# Mutational analysis of a minibinder against a bacterial pyrophosphokinase

## The starting design

The target was 2-amino-4-hydroxy-6-hydroxymethyldihydropteridine pyrophosphokinase, a folate-pathway enzyme, from Celerinatantimonas. All structures and outcomes below were predicted computationally, and none was tested experimentally.

Target sequence: MFYLCSLGSNITPEQHVPNAVEELIRHFSTPIRFSSFLYTEPCNIDSSKLFVNSLFEFTTEQSACEVKAFFNQLEETHGRDRSDPQRSIKDRALDLDIISYSQQRTHLDEAEVPDYLKGLYQELNDKNSLNGPFFRFTLAGKHLKLGDRATTVHSNASPC

Starting 94-residue binder: MSDPRNLSEADREALAARLNEVVPPELGFVVRVVELDGEPDTASGPAPPPSYISYAVQIGADLVVRLYVPPDADRDAVDEALEAVEERVEEMLA

Predicted starting complex, target first:
Amino acid sequence: MFYLCSLGSNITPEQHVPNAVEELIRHFSTPIRFSSFLYTEPCNIDSSKLFVNSLFEFTTEQSACEVKAFFNQLEETHGRDRSDPQRSIKDRALDLDIISYSQQRTHLDEAEVPDYLKGLYQELNDKNSLNGPFFRFTLAGKHLKLGDRATTVHSNASPC
Amino acid sequence: MSDPRNLSEADREALAARLNEVVPPELGFVVRVVELDGEPDTASGPAPPPSYISYAVQIGADLVVRLYVPPDADRDAVDEALEAVEERVEEMLA
């Protein structure tokens, strides 16, 4: 099963995004293709916090229910000071979602991609170069830079 | 290779000064160095205006740089500044 998913963060993305990427790669044990990581404006006019957004795609034998359950578990480990009485109204440290899935990549439904993410989807299809501003980061221990271009990351990347 | 993460407030101010050399002050851009330990942001200088937007550049697991810009800043200028800051950090850590 081929999956197209979204990643988002607007609370300390510099901590949560790299950690989430490492955890996704470790869990699925398959090459994951990430789009650029783009700073996008929030819809909330009272916030100066930007979202960092990326799309990612991969193949797994896990069902959509299993993928969603893992995303929910991962969001919980990233998102919550459980002692905070106002946690229900806070922005999100990590947001993971399944956009579309199919037996073949060519059957993914582009109409399911939110408008503000369509540029990232075109980048994954090699149809467009995307302008920033980008969130650039390095995966710990892999010496691999991400953020400003579509990149495939392997679960067993070379230890050099 | 990574540098030690035990920067004092004075060392973070010195680092921010070096990074501010590569961003356009005429556009109102300013760089601050902050820690990631879950405490409130410890800015290495005066607080930027509340209307400013911040962008993060990761330096390491415990240390981040934030670029603060006016809310109407040109997006290409912002991305150029982010790239210049990252490049300067790599030079300083080399």

The binder met the target mainly through strand 2 and helix 2. On the strand, I53 and Y55 lay against target L50, and Y55 also reached target Y39 and P133. Binder L36, A56 and V64 surrounded target E14, which formed a salt bridge with binder R66. On the helix, R75, V78 and D79 covered target P133, while D79 and E90 paired with target R136 and K145, respectively.

Each round mutated the baseline, meaning the best design up to that point.

## Helix 2 and the target's P133 loop

In round 1, the Q58→R, D79→Y variant underperformed the baseline in predicted binding. Binder Q58, on strand 2, had only grazed the target. D79 had rested on target G132 and P133, hydrogen-bonded to the F134 backbone and paired with R136. The variant could not be placed reliably. Tyrosine lacks the charge for that salt bridge, and arginine may have been repelled by target R136, but the effects were not separated.

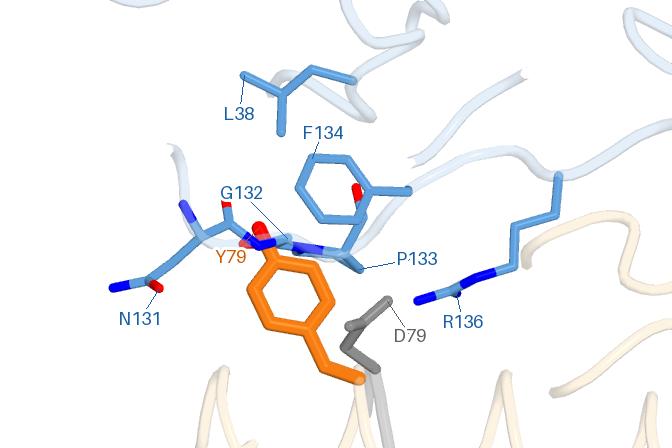
Binder D79→Y laid onto the baseline pose, with the old side chain gray, the new one orange, and target residues including P133, F134 and R136 blue. Here and below, any dashes link polar atoms that lie close in one sampled model; the text counts only contacts that most of the models share.

In round 2, V64→E with D79→Y was judged likely to be highly detrimental to binding, and no dependable pose emerged. Binder V64, on strand 3, had leaned on target E14. A glutamate there would bring two negative charges together, possibly compounding the loss of the aspartate.

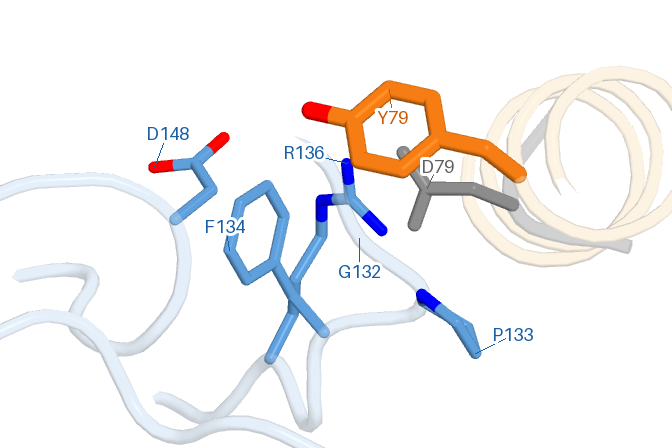
Binder D79→Y laid onto the baseline pose near target G132, P133, F134 and R136.

Round 3 introduced L36→T, R75→W and E83→D, and predicted binding went down sharply. Binder L36, in a loop, had touched target E14, R75 had lain on target P133, and E83 had sat near the like-charged target D148. The variant's placement was uncertain. A rigid indole may have fitted poorly beside the proline, although either shortened side chain could also have contributed.

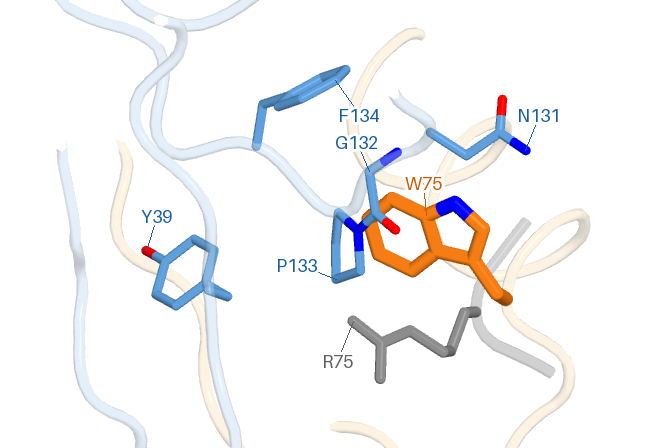
Binder R75→W laid onto the baseline pose near target Y39, P133 and F134.

## Strands 2 and 3 beside target E14

When the binder carried S54→E, Q58→S and R75→L in round 4, its predicted affinity rose, and all three mutations entered the baseline. Unlike the loosely engaged glutamine, S58 nestled against target F135 and F137 and formed a main-chain hydrogen bond with R136. The small side chain plausibly let the two backbones approach. L75 kept the contact with target P133, offering an uncharged surface to the proline ring.

Position 54, formerly just within reach of target L50, now held a negative charge near target E14, so it may have been a passenger. Elsewhere, binder E83 and E90 gained packing against target R136 and K145, respectively, while L36 drew back from target E14.

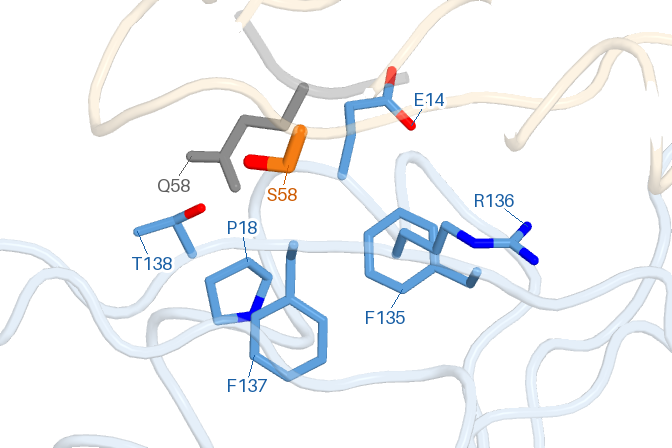
Binder Q58→S with target E14, F135, R136, F137 and T138.

In round 5, R66→H alone appeared to improve computed binding and was carried forward. On strand 3, a hydrogen bond to target E14 replaced the salt bridge, and binder E86 also lost a salt bridge to target K145. These contacts did not readily explain the gain, though the less flexible histidine may have cost less to hold in place.

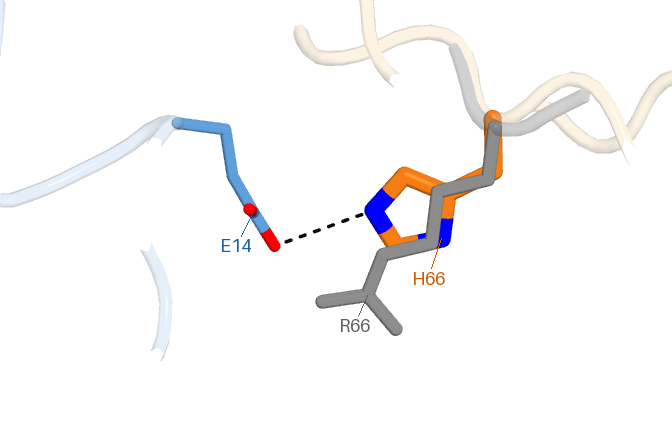
Binder R66→H beside target E14.

The I53→M, A61→F, E83→D variant of round 6 fell far below the baseline in modelled binding and had no well-defined pose. Binder I53 had met target L50, the loop residue A61 had skimmed target A140, and E83 had lain along target R136. Methionine gives up the branching that favors strands, phenylalanine needs more room, and aspartate has less reach. Any of these could have mattered.

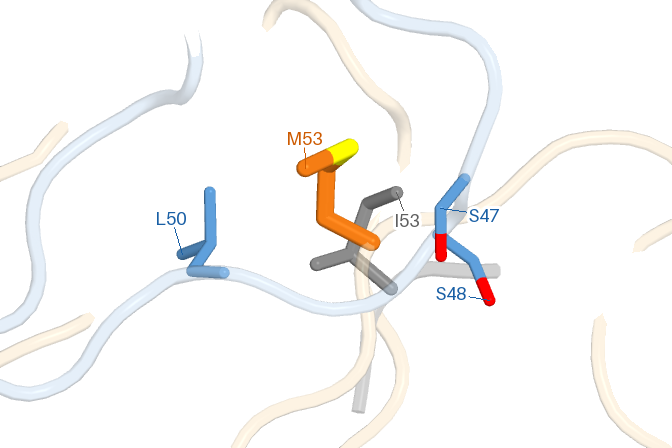
Binder I53→M near target S47, S48 and L50.

In round 7, V57→W, G60→N and E83→Y were together predicted to be strongly detrimental. Binder position 57 moved its contact from target R136 to F135, while Y83 stayed against R136. G60, in the loop after strand 2, had shared a main-chain hydrogen bond with target T138, whereas N60 made no lasting contact. Binder L82 reached target Y39, but A56 and S58 lost packing on target E14 and F135, respectively, suggesting that the strand had been displaced.

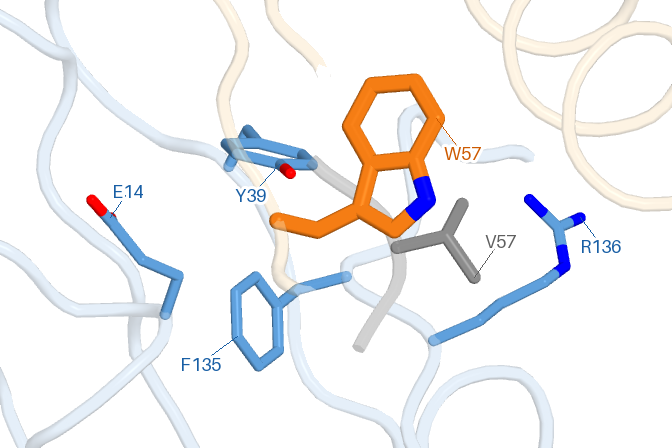
Binder V57→W with target E14, Y39, F135 and R136.

## The loop at position 36 and the face of helix 2

With L36→K and E86→M in round 8, predicted binding went up, and both were retained. Position 36 remained peripheral, brushing target Q15 instead of E14. On helix 2, E86 had lain against target R136, and M86 extended that contact to F137. A flexible, nonpolar chain suits both an aromatic ring and the aliphatic part of arginine, making M86 the likelier contributor, though it was not tested alone. Binder G60 gained a hydrogen bond to target T138, while V57 and S58 lost packing on target R136 and F137, respectively.

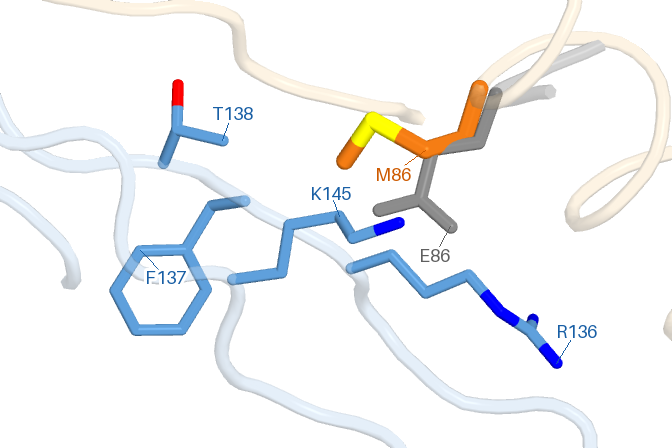
Binder E86→M with target R136, F137, T138 and K145.

For a binder carrying K36→R, E54→M and D79→Y in round 9, expected affinity fell steeply, and the pose was unresolved. The first mutation kept a positive charge at the rim, and the second removed a likely repulsion from target E14. Loss of the polar contacts made by binder D79 was therefore the most plausible cause.

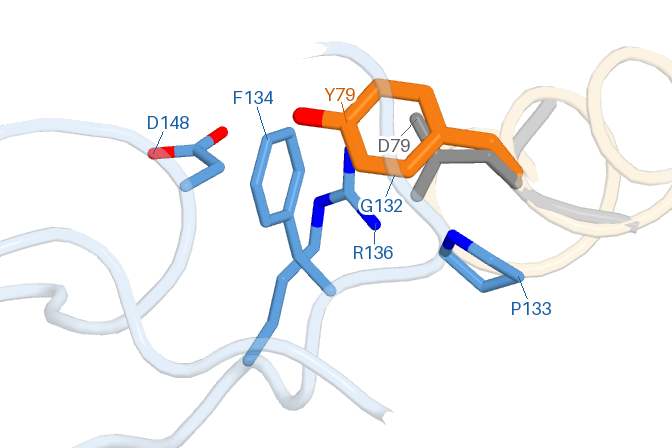
Binder D79→Y laid onto the baseline pose near target P133, F134, R136 and D148.

## Packing around target Y39 and P133

In round 10, Y55→V appeared to impair modelled binding. The binder's tyrosine had spanned target Y39, L50 and P133, but valine reached only Y39. Although valine suits a strand, this isolated change suggested that the site needed the reach of a larger side chain.

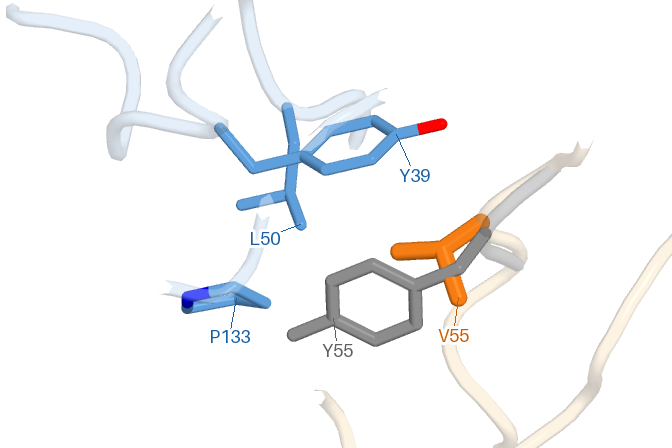
Binder Y55→V with target Y39, L50 and P133.

Predicted binding of the V78→L, D79→N, E90→A variant in round 11 greatly underperformed the baseline, with no trustworthy placement. The mutations enlarged a residue lying on target P133 and neutralized the binder's partners for target R136 and K145. Asparagine keeps roughly the shape of aspartate, so the result was consistent with a need for charge on helix 2, without establishing it.

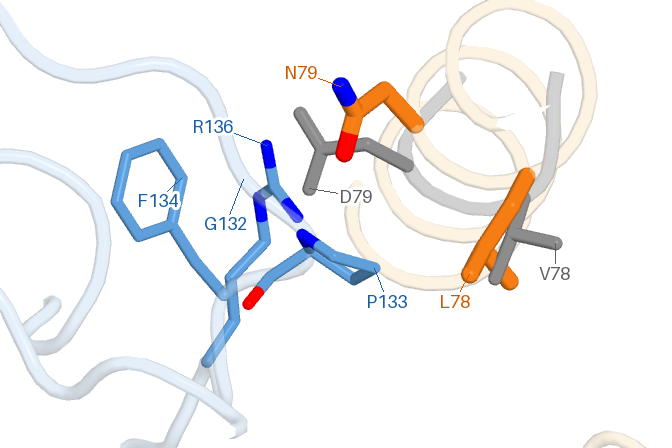
Binder D79→N and V78→L laid onto the baseline pose near target G132, P133, F134 and R136.

In round 12, L82→I alone was predicted to be very detrimental to binding. Binder L82 had lightly touched target Y39, P133, F134 and R136, and I82 settled against Y39. Binder A56 shifted from target E14 to P13, and S58 lost a hydrogen bond to the E14 backbone. New contacts from binder S58 to target F137 and from binder E83 to target R136 did not compensate. Branching close to the helix backbone may have altered how the helix and strand sat together.

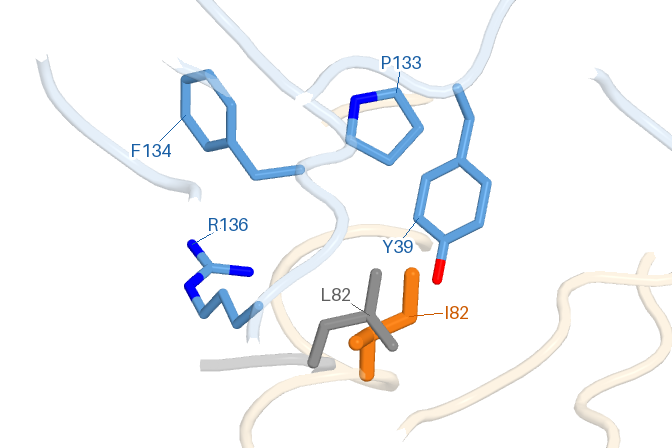
Binder L82→I with target Y39, P133, F134 and R136.

## The edge of strand 2 and the length of helix 2

Round 13 tested I59→T, and computed binding went down. Binder I59 had only just reached target T138, and threonine held no stable contact. Neighboring S58 lost its hydrogen bonds to the backbones of target E14 and R136, although it gained packing on F137, and binder L82 and E83 also gained contacts. The hydrophobic isoleucine probably helped hold the strand in position.

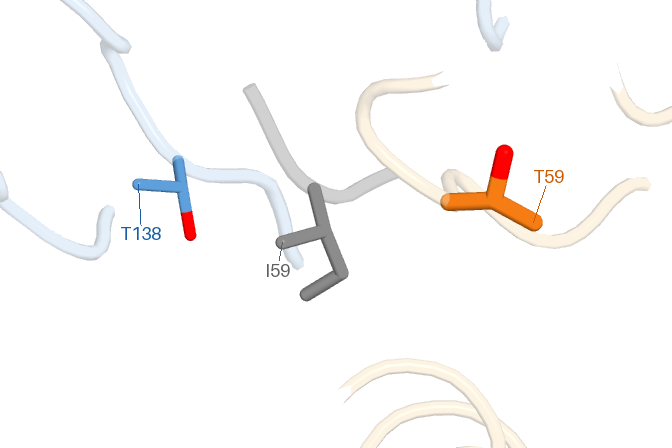
Binder I59→T beside target T138.

With S58→W, H66→N and E90→W in round 14, the binder's predicted affinity dropped markedly, and no reliable complex was obtained. Binder S58 had fitted against target F135 while bonding to the backbones of E14, R136 and T138, a setting that probably left little room for tryptophan. Asparagine might not have reproduced the bond from binder H66 to target E14, and W90 could not pair ionically with target K145.

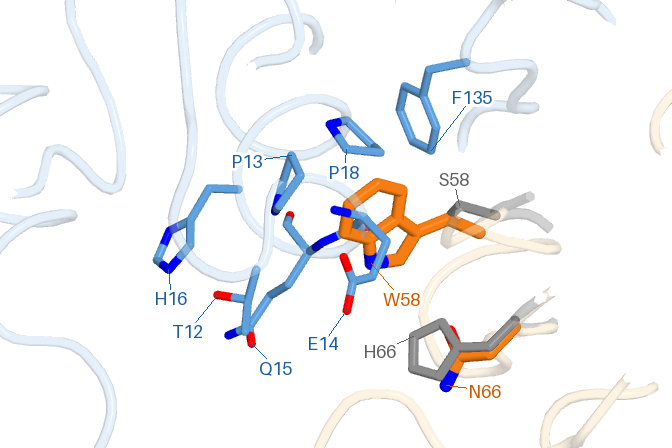
Binder S58→W and H66→N laid onto the baseline pose near target E14, Q15, P18 and F135.

In round 15, S58→L with E90→L appeared to impair computed binding severely, leaving the pose undetermined. The pair removed a hydroxyl near the target E14 backbone and the charge facing target K145. Leucine, like arginine and tryptophan earlier, may have been too large at binder position 58, though each came with other mutations.

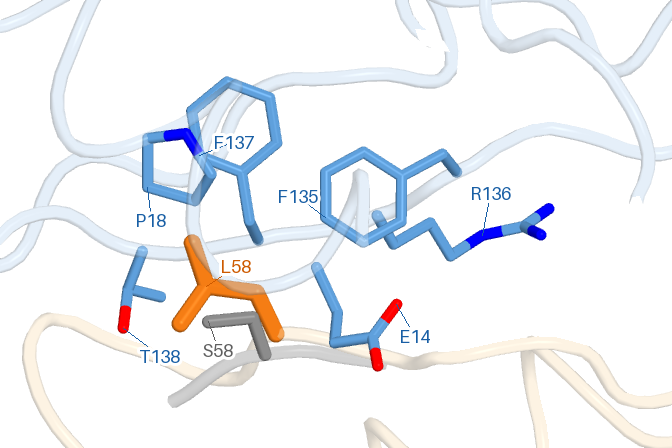
Binder S58→L laid onto the baseline pose near target E14, F135, R136 and F137.

The D79→A, E90→L variant of round 16 trailed the baseline by a wide margin in predicted binding. Binder A79 still touched target P133 but lost the G132 contact, the F134 hydrogen bond and the R136 salt bridge. L90 did not consistently engage the target. Binder S58 and G60 also lost interactions with target F135 and T138, respectively, suggesting that the helix's acidic residues had helped to seat the strand.

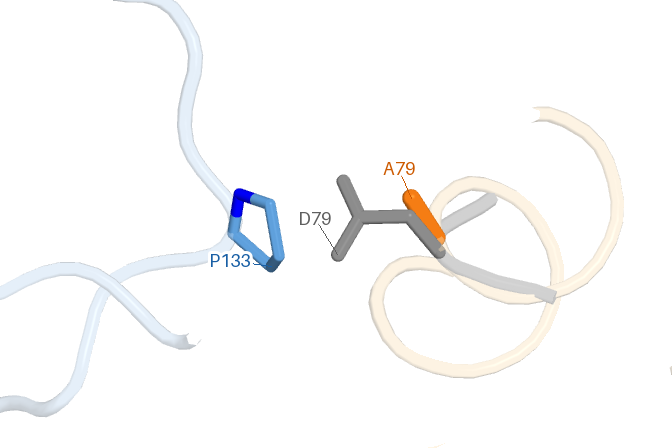
Binder D79→A beside target P133, with the old binder laid onto the new pose.

In round 17, V57→F, A61→G and E90→R were predicted to be heavily detrimental, and the binder found no secure placement. Binder V57 had been marginally in contact with target F135 and R136, as had A61 with target A140. Phenylalanine added bulk and glycine added flexibility, while arginine reversed the charge facing target K145. Repulsion there was a plausible but unisolated cause.

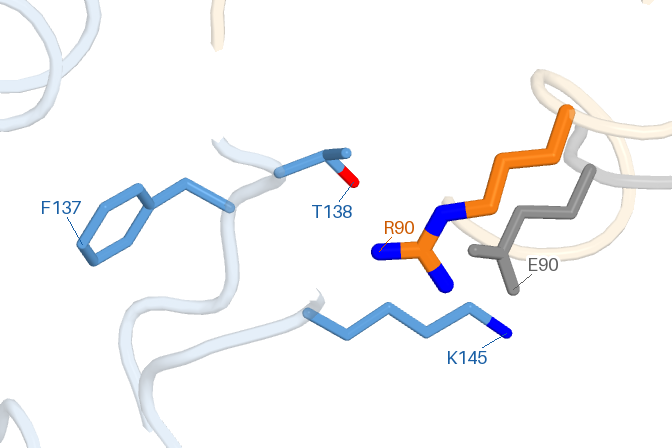
Binder E90→R near target F137, T138 and K145.

## The assembled interface

The best design came from round 8 and carried L36→K, S54→E, Q58→S, R66→H, R75→L and E86→M. Its predicted binding was far better than that of the starting design, and its interface was modelled with confidence.

Final sequence: MSDPRNLSEADREALAARLNEVVPPELGFVVRVVEKDGEPDTASGPAPPPSYIEYAVSIGADLVVHLYVPPDADLDAVDEALEAVMERVEEMLA

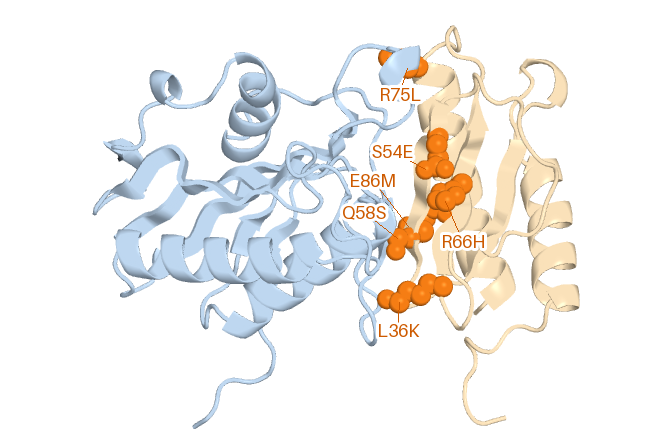
The final complex, with the target pale blue, the binder pale orange and side chains differing from the start shown as orange spheres.

The predictions favored a binder whose strand 2 lay close to the target's R136–T138 backbone, with a small serine at position 58 and glycine at 60. They favored a large aromatic at binder position 55 spanning target Y39, L50 and P133, and histidine over arginine at 66 beside target E14. On helix 2, the preferred design placed nonpolar L75 and V78 on target P133 and M86 against target R136 and F137. It kept acidic D79 and E90 opposite target R136 and K145; every variant replacing either scored lower, though always alongside other mutations.

The predictions argued against bulky residues at binder positions 57 and 58 and against replacing E83, again only from combined mutations. Single mutations gave firmer grounds to avoid valine at 55, threonine at 59 and isoleucine at 82. The last two showed that residues with little direct target contact could still matter to predicted binding.